Interviewer: How does a binder cover a greasy helical surface that has charged residues along its edges? That is the problem posed by this DUF721 domain-containing protein from the Bacteroidota/Chlorobiota group.

The target sequence is: MKTSSPKPFSSILETVIQNLGIGGKLKKAEAMDKWAEVVGEQIGRVTAPVRIEGETLVVHVTSSAWRNELVFLKKELITKVNNSVGQEIIKEIIFR

The starting minibinder, 79 residues long, is: MTIKDIFKAAAEEFNPEAAEIVSGITNEETKKKAKKELRRGYRKIVLRYLKQAGKTIPADMLDEYISIVVDEFVKESLA

Co-folded model of the target and the binder:
Amino acid sequence: MKTSSPKPFSSILETVIQNLGIGGKLKKAEAMDKWAEVVGEQIGRVTAPVRIEGETLVVHVTSSAWRNELVFLKKELITKVNNSVGQEIIKEIIFR
Amino acid sequence: MTIKDIFKAAAEEFNPEAAEIVSGITNEETKKKAKKELRRGYRKIVLRYLKQAGKTIPADMLDEYISIVVDEFVKESLA
Repeated sequence: MKTSSPKPFSSILETVIQNLGIGGKLKKAEAMDKWAEVVGEQIGRVTAPVRIEGETLVVHVTSSAWRNELVFLKKELITKVNNSVGQEIIKEIIFR
Repeated sequence: MTIKDIFKAAAEEFNPEAAEIVSGITNEETKKKAKKELRRGYRKIVLRYLKQAGKTIPADMLDEYISIVVDEFVKESLA
């Protein structure tokens, strides 16, 4: 049955999540929010996620010593981030 | 509670305000104004839910996602 009644805003949000790709964008936002939890307290205290550009997560690191160490952990951290949201949302991390 | 859950809960709260705003669209100028009001109103509620949940989202991501939903809502409201 079809009418011209407007749909509620919440119904449109559901449609956008399912059909217009915002579901993946929300997973990226969730991954950034979970960063400290995912990488652990020690790494979390010296890092901050800045943004995701395409499939690359940009992370600020406050210590040059940690920046050097984190490069060697990059593959493990990518796996942990993706596992935290149940989807492969990033393929690369840039530590700066 | 996930950031998706937060967007959903905020949208449920926003429903009556959103309906009122789009009811005032009569031309392209009021449509443009309505989109700005919708973005501002929904953003306010989403931010409140984020703060209550202790969650953060970069502002540029937040504004992008809100714009997508608002644009679709206005499109459907005028269909």

Designer: Mainly with its first and third helices, which cover target Phe9, Leu13, Leu26 and Ala29. Charged binder side chains meet target Glu14, Lys25, Glu30 and Asp33. All structures and binding changes here are computed, not measured.

Interviewer: Call the best design at each point the parent. Would Y65I likely compromise its hold on the target?

Designer: Unlikely; the hold is predicted to tighten. In the binder's third helix, Tyr65 lies against target Ile22, Lys25 and Leu26 and hydrogen-bonds to the Lys25 backbone. Isoleucine keeps only the packing on Lys25 and Leu26, so a compact hydrophobic group may simply fit better. This variant becomes the parent.

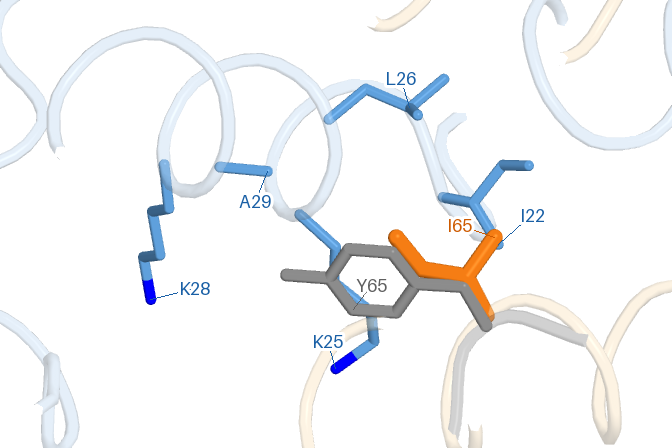
Y65I beside target Ile22, Lys25, Leu26 and Ala29, with the old side chain gray, the new one orange and target residues blue. Throughout, dashed lines are the polar contacts of just the one model drawn; the text counts only contacts that most of the models share.

Interviewer: Would E12P with L78Q help or hurt the interaction?

Designer: Hurt, by prediction. Binder position 12 loses its packing and hydrogen bond with target Ser10, and binder Asn15 loses its bonds to target Phe9 and Ser10. Position 78 has no lasting contact either way. Proline may distort the first helix, though the swaps aren't separated.

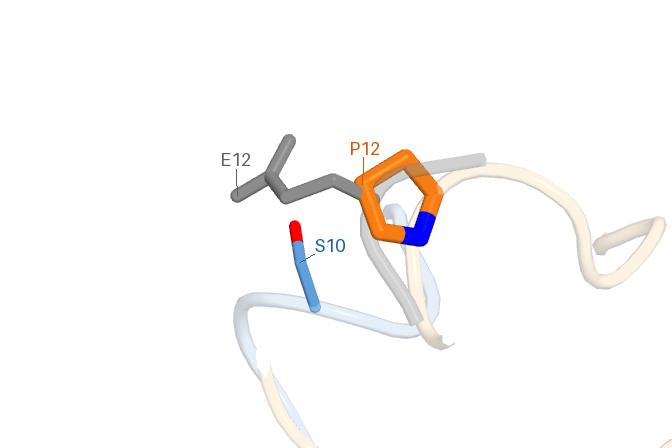
E12P beside target Ser10.

Interviewer: True or false: the variant with N15D and E76V binds about as well as the parent?

Designer: True, they are predicted to be about equal, so the parent stays. Binder Asp15 preserves the hydrogen bonds to target Phe9 and Ser10, and Val76 touches target Ile12 as glutamate did. Binder Glu12 lets go of Ser10, with no evident net cost.

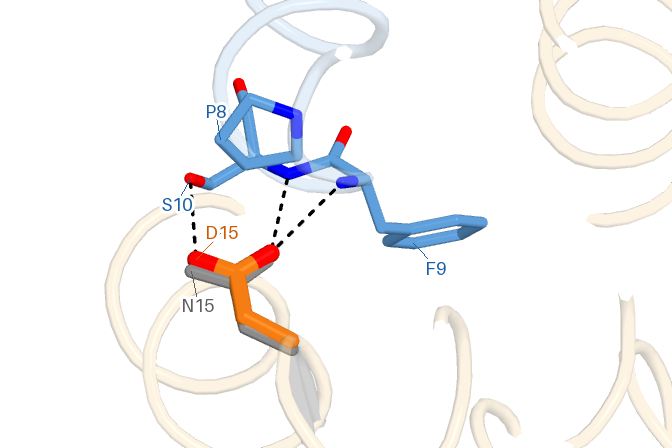
N15D with target Pro8, Phe9 and Ser10.

Interviewer: Up, down or flat: predicted binding after K8R?

Designer: Flat. Arginine in the first helix keeps the salt bridge to target Glu14 but gives up lysine's contact with target Leu13. Either positive side chain seems to serve, and lysine stays.

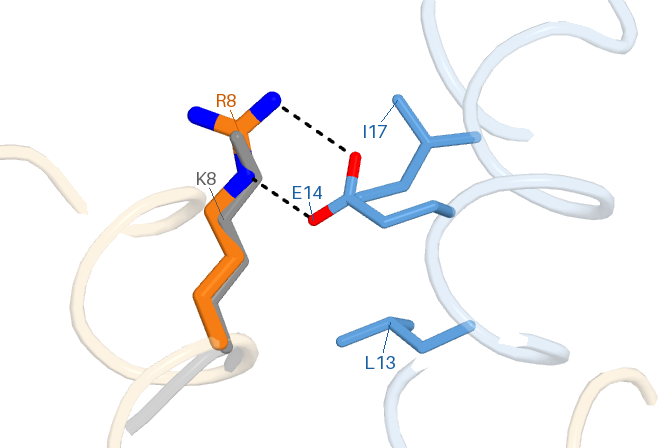
K8R with target Leu13, Glu14 and Ile17.

Interviewer: Describe how the variant with F7N and K8F binds compared with the parent.

Designer: Far more weakly, as modelled. Binder Phe7 rests on target Leu26, whereas asparagine only grazes Leu26 and Leu13. Binder Phe8 spreads over target Ser10, Leu13, Glu14 and Ile17 but cannot form the salt bridge, and binder Asn15 loses its hydrogen bonds. Removing both hydrophobic bulk and a charge pair could explain the drop.

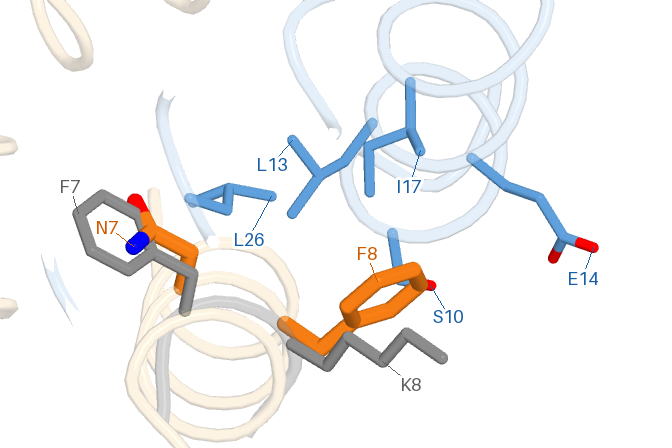
F7N and K8F with target Ser10, Leu13, Glu14, Ile17 and Leu26.

Interviewer: Is E64D likely to loosen the binder's hold?

Designer: No, the predicted hold stays about the same. Shortening this third-helix acid removes its packing against target Lys25 but preserves their salt bridge, which may be enough. The parent keeps glutamate.

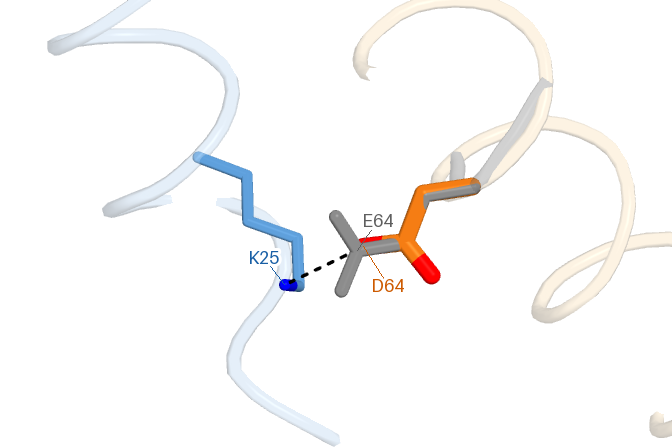
E64D beside target Lys25.

Interviewer: Would I3R together with I65E help or hurt?

Designer: Hurt badly, the prediction says. In the parent, Ile3 sits against target Ala29, Glu30 and Asp33, and Ile65 against target Lys25 and Leu26. The variant cannot be placed reliably on the target, so its contacts are unknown. Putting charges into two packing positions is plausibly costly, but either swap could dominate.

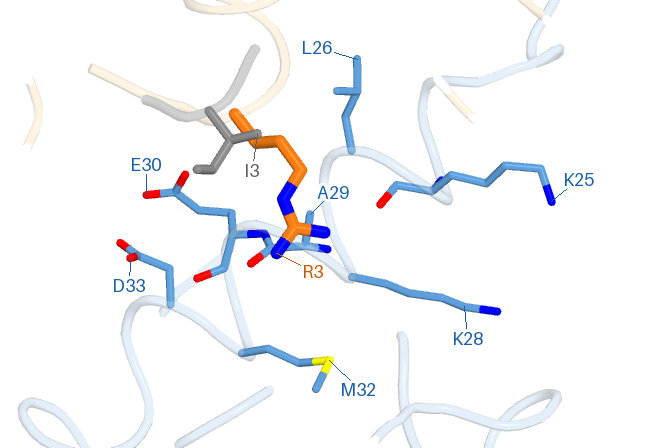
I3R, with the variant laid onto the parent's pose, near target Ala29, Glu30 and Asp33.

Interviewer: Suppose I claim that K4E with F73Y leaves binding about equal. True or false?

Designer: False; the variant is predicted to bind better, and both swaps carry forward. Binder position 4 still touches target Ile17 and Leu26, and position 73 still meets target Phe9 and Ile12. One swap reverses a charge and the other adds a hydroxyl, but the unchanged contacts don't explain the gain.

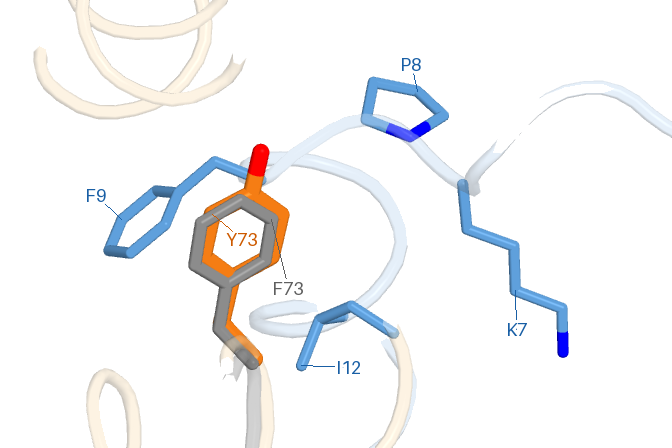
F73Y with target Lys7, Pro8, Phe9 and Ile12.

Interviewer: After K55R and P58F, is binding up, down or flat?

Designer: Up, as computed, making this the new parent. Both lie in the loop before the binder's third helix. Arg55 retains lysine's salt bridges to target Glu30 and Asp33. Phe58 keeps proline's contact with target Met32 and also reaches Val50 on a target strand. Binder Met61 gains contact with Met32, while binder Ile3 leaves Asp33. Wider hydrophobic coverage may help, though neither swap can take sole credit.

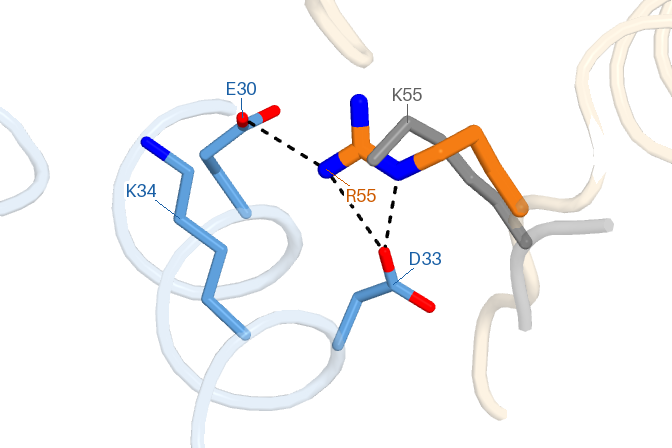
K55R with target Glu30, Asp33 and Lys34.

Interviewer: How does the R55H variant bind relative to that parent?

Designer: More weakly, by prediction. Histidine still touches target Asp33 and hydrogen-bonds to it, but the salt bridges to Glu30 and Asp33 disappear. This acidic patch appears to prefer a long, positive side chain to a shorter, mostly neutral ring.

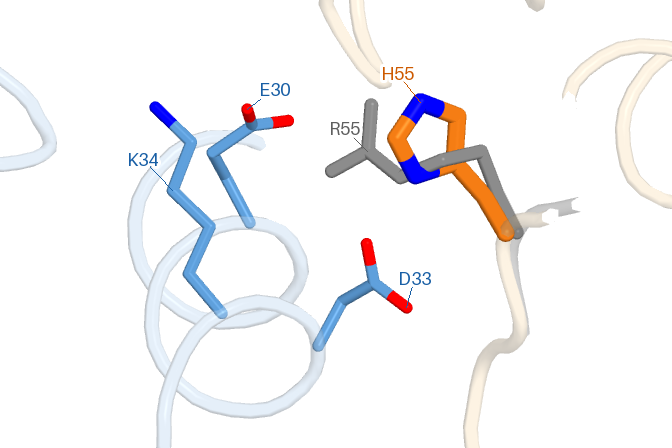
R55H with target Glu30, Asp33 and Lys34.

Interviewer: Would M61F be expected to compromise the hold?

Designer: Yes, it likely would. Both side chains reach from the third helix to target Lys28, Ala29 and Met32, so the contacts alone give no reason. Perhaps flexible methionine settles against that helix more easily than a rigid ring.

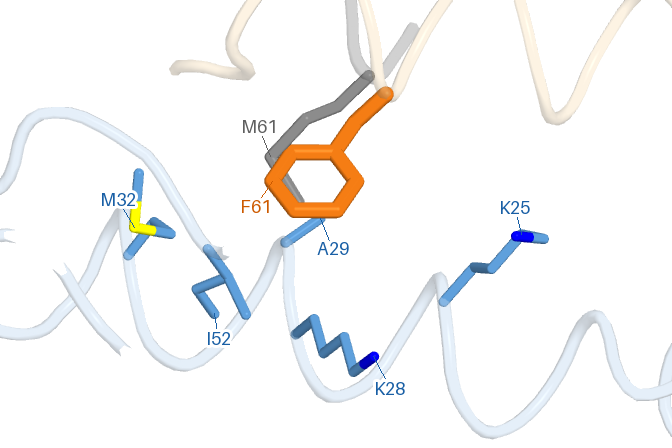
M61F with target Lys28, Ala29 and Met32.

Interviewer: Do F7L and V69I together help or hurt?

Designer: They hurt predicted binding. Binder Leu7 still meets target Leu26, while position 69 keeps target Phe9 and Leu13 but trades Val16 for Ile22. Farther away, binder Arg55 switches a salt bridge from target Glu30 to Glu37, and binder Tyr73 gains a bond to the target's Lys7 backbone. These conservative swaps may shift how the whole binder sits.

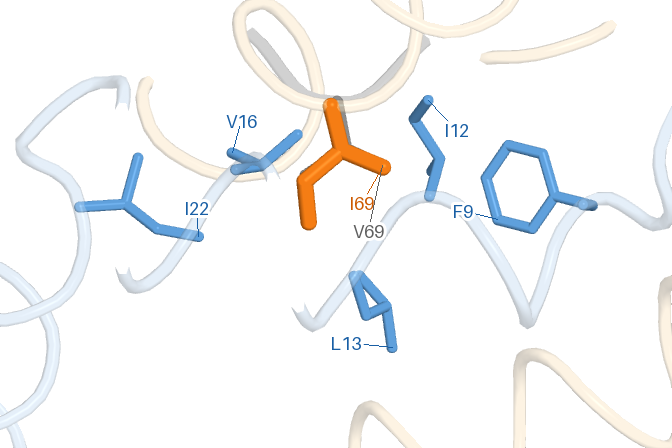
V69I with target Phe9, Leu13, Val16 and Ile22.

Interviewer: True or false: the variant with E4I and Y73F roughly matches the parent?

Designer: False; its modelled binding is worse. Binder Ile4 keeps target Leu26 but loses Ile17, while binder Phe73 covers target Phe9 and Ile12 as tyrosine does. This supports the parent's Glu4 and Tyr73 as a pair, without showing which matters more.

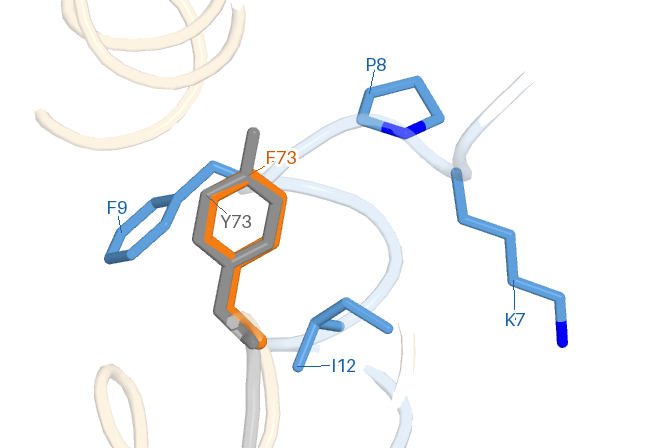
Y73F with target Lys7, Pro8, Phe9 and Ile12.

Interviewer: And N15Q: up, down or flat?

Designer: Flat in the prediction, so asparagine stays. The longer glutamine gives up the hydrogen bonds to target Phe9 and Ser10 and leans on target Pro8 and Phe9 instead. Binder Val70 also loses touch with Phe9. Those bonds look replaceable, perhaps because the new packing compensates.

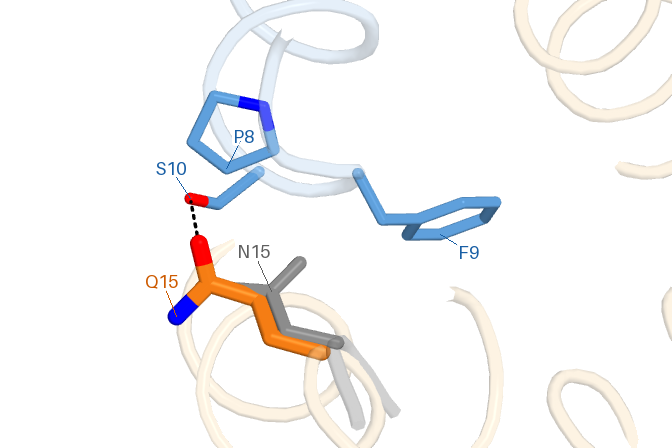
N15Q with target Pro8, Phe9 and Ser10.

Interviewer: Describe the E12M variant's binding next to the parent's.

Designer: It is expected to bind much as the parent does, and isn't kept. Methionine maintains contact with target Ser10 without glutamate's hydrogen bond. That suggests the bond adds little, as often happens where water can compete.

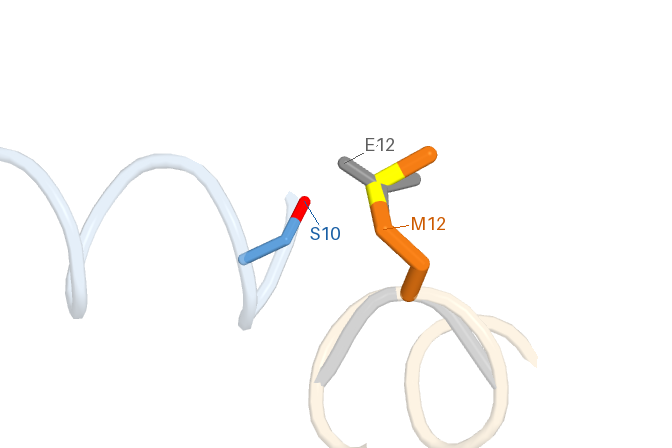
E12M beside target Ser10.

Interviewer: Would E64Y with I68M likely weaken the hold?

Designer: Yes, a weaker hold is predicted. Binder Tyr64 lies against target Ile22 and Lys25 but forfeits the salt bridge. One helical turn along, binder Met68 keeps Ile22 and loses Lys25. The target lysine thus loses both a charge partner and a hydrophobic neighbor, and either loss could matter.

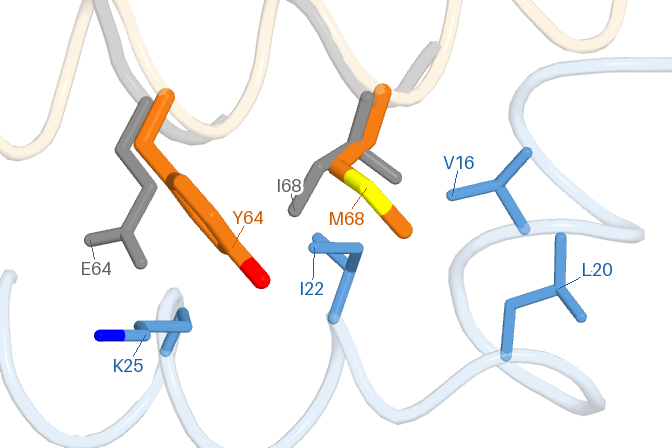
E64Y and I68M with target Val16, Leu20, Ile22 and Lys25.

Interviewer: Which design comes out best overall?

Designer: The one carrying K4E, K55R, P58F, Y65I and F73Y. It is predicted to bind far better than the start, with a confidently modelled interface.

Its sequence is: MTIEDIFKAAAEEFNPEAAEIVSGITNEETKKKAKKELRRGYRKIVLRYLKQAGRTIFADMLDEIISIVVDEYVKESLA

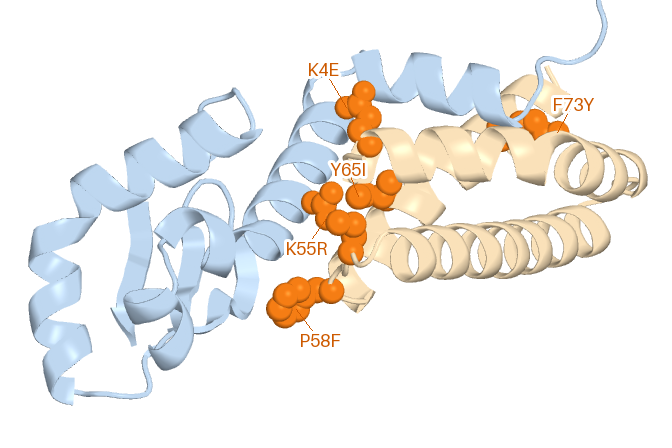
The whole final complex, with the target pale blue, the binder pale orange and side chains that differ from the start as orange spheres.

Interviewer: So what does this target want from a binder?

Designer: The predictions favor a closely fitted hydrophobic center. Binder Phe7 and Ile65 cover target Leu26, binder Val69 and Tyr73 cover target Phe9, and binder Ile3 and Met61 meet target Ala29. Isoleucine beats tyrosine at 65, and methionine beats phenylalanine at 61. In the binder, Glu4 with Tyr73 and Arg55 with Phe58 are favored as pairs, the latter extending coverage to target Val50.

Around that center, they favor complementary charges: positive at binder 55 for target Glu30 and Asp33, probably positive at 8 for target Glu14, and probably negative at 64 for target Lys25. Binder positions 12 and 15 are more forgiving, each able to lose its hydrogen bonds. Judging from paired swaps, the things to avoid are proline in the first helix, charges at 3 and 65, and a smaller side chain at 7.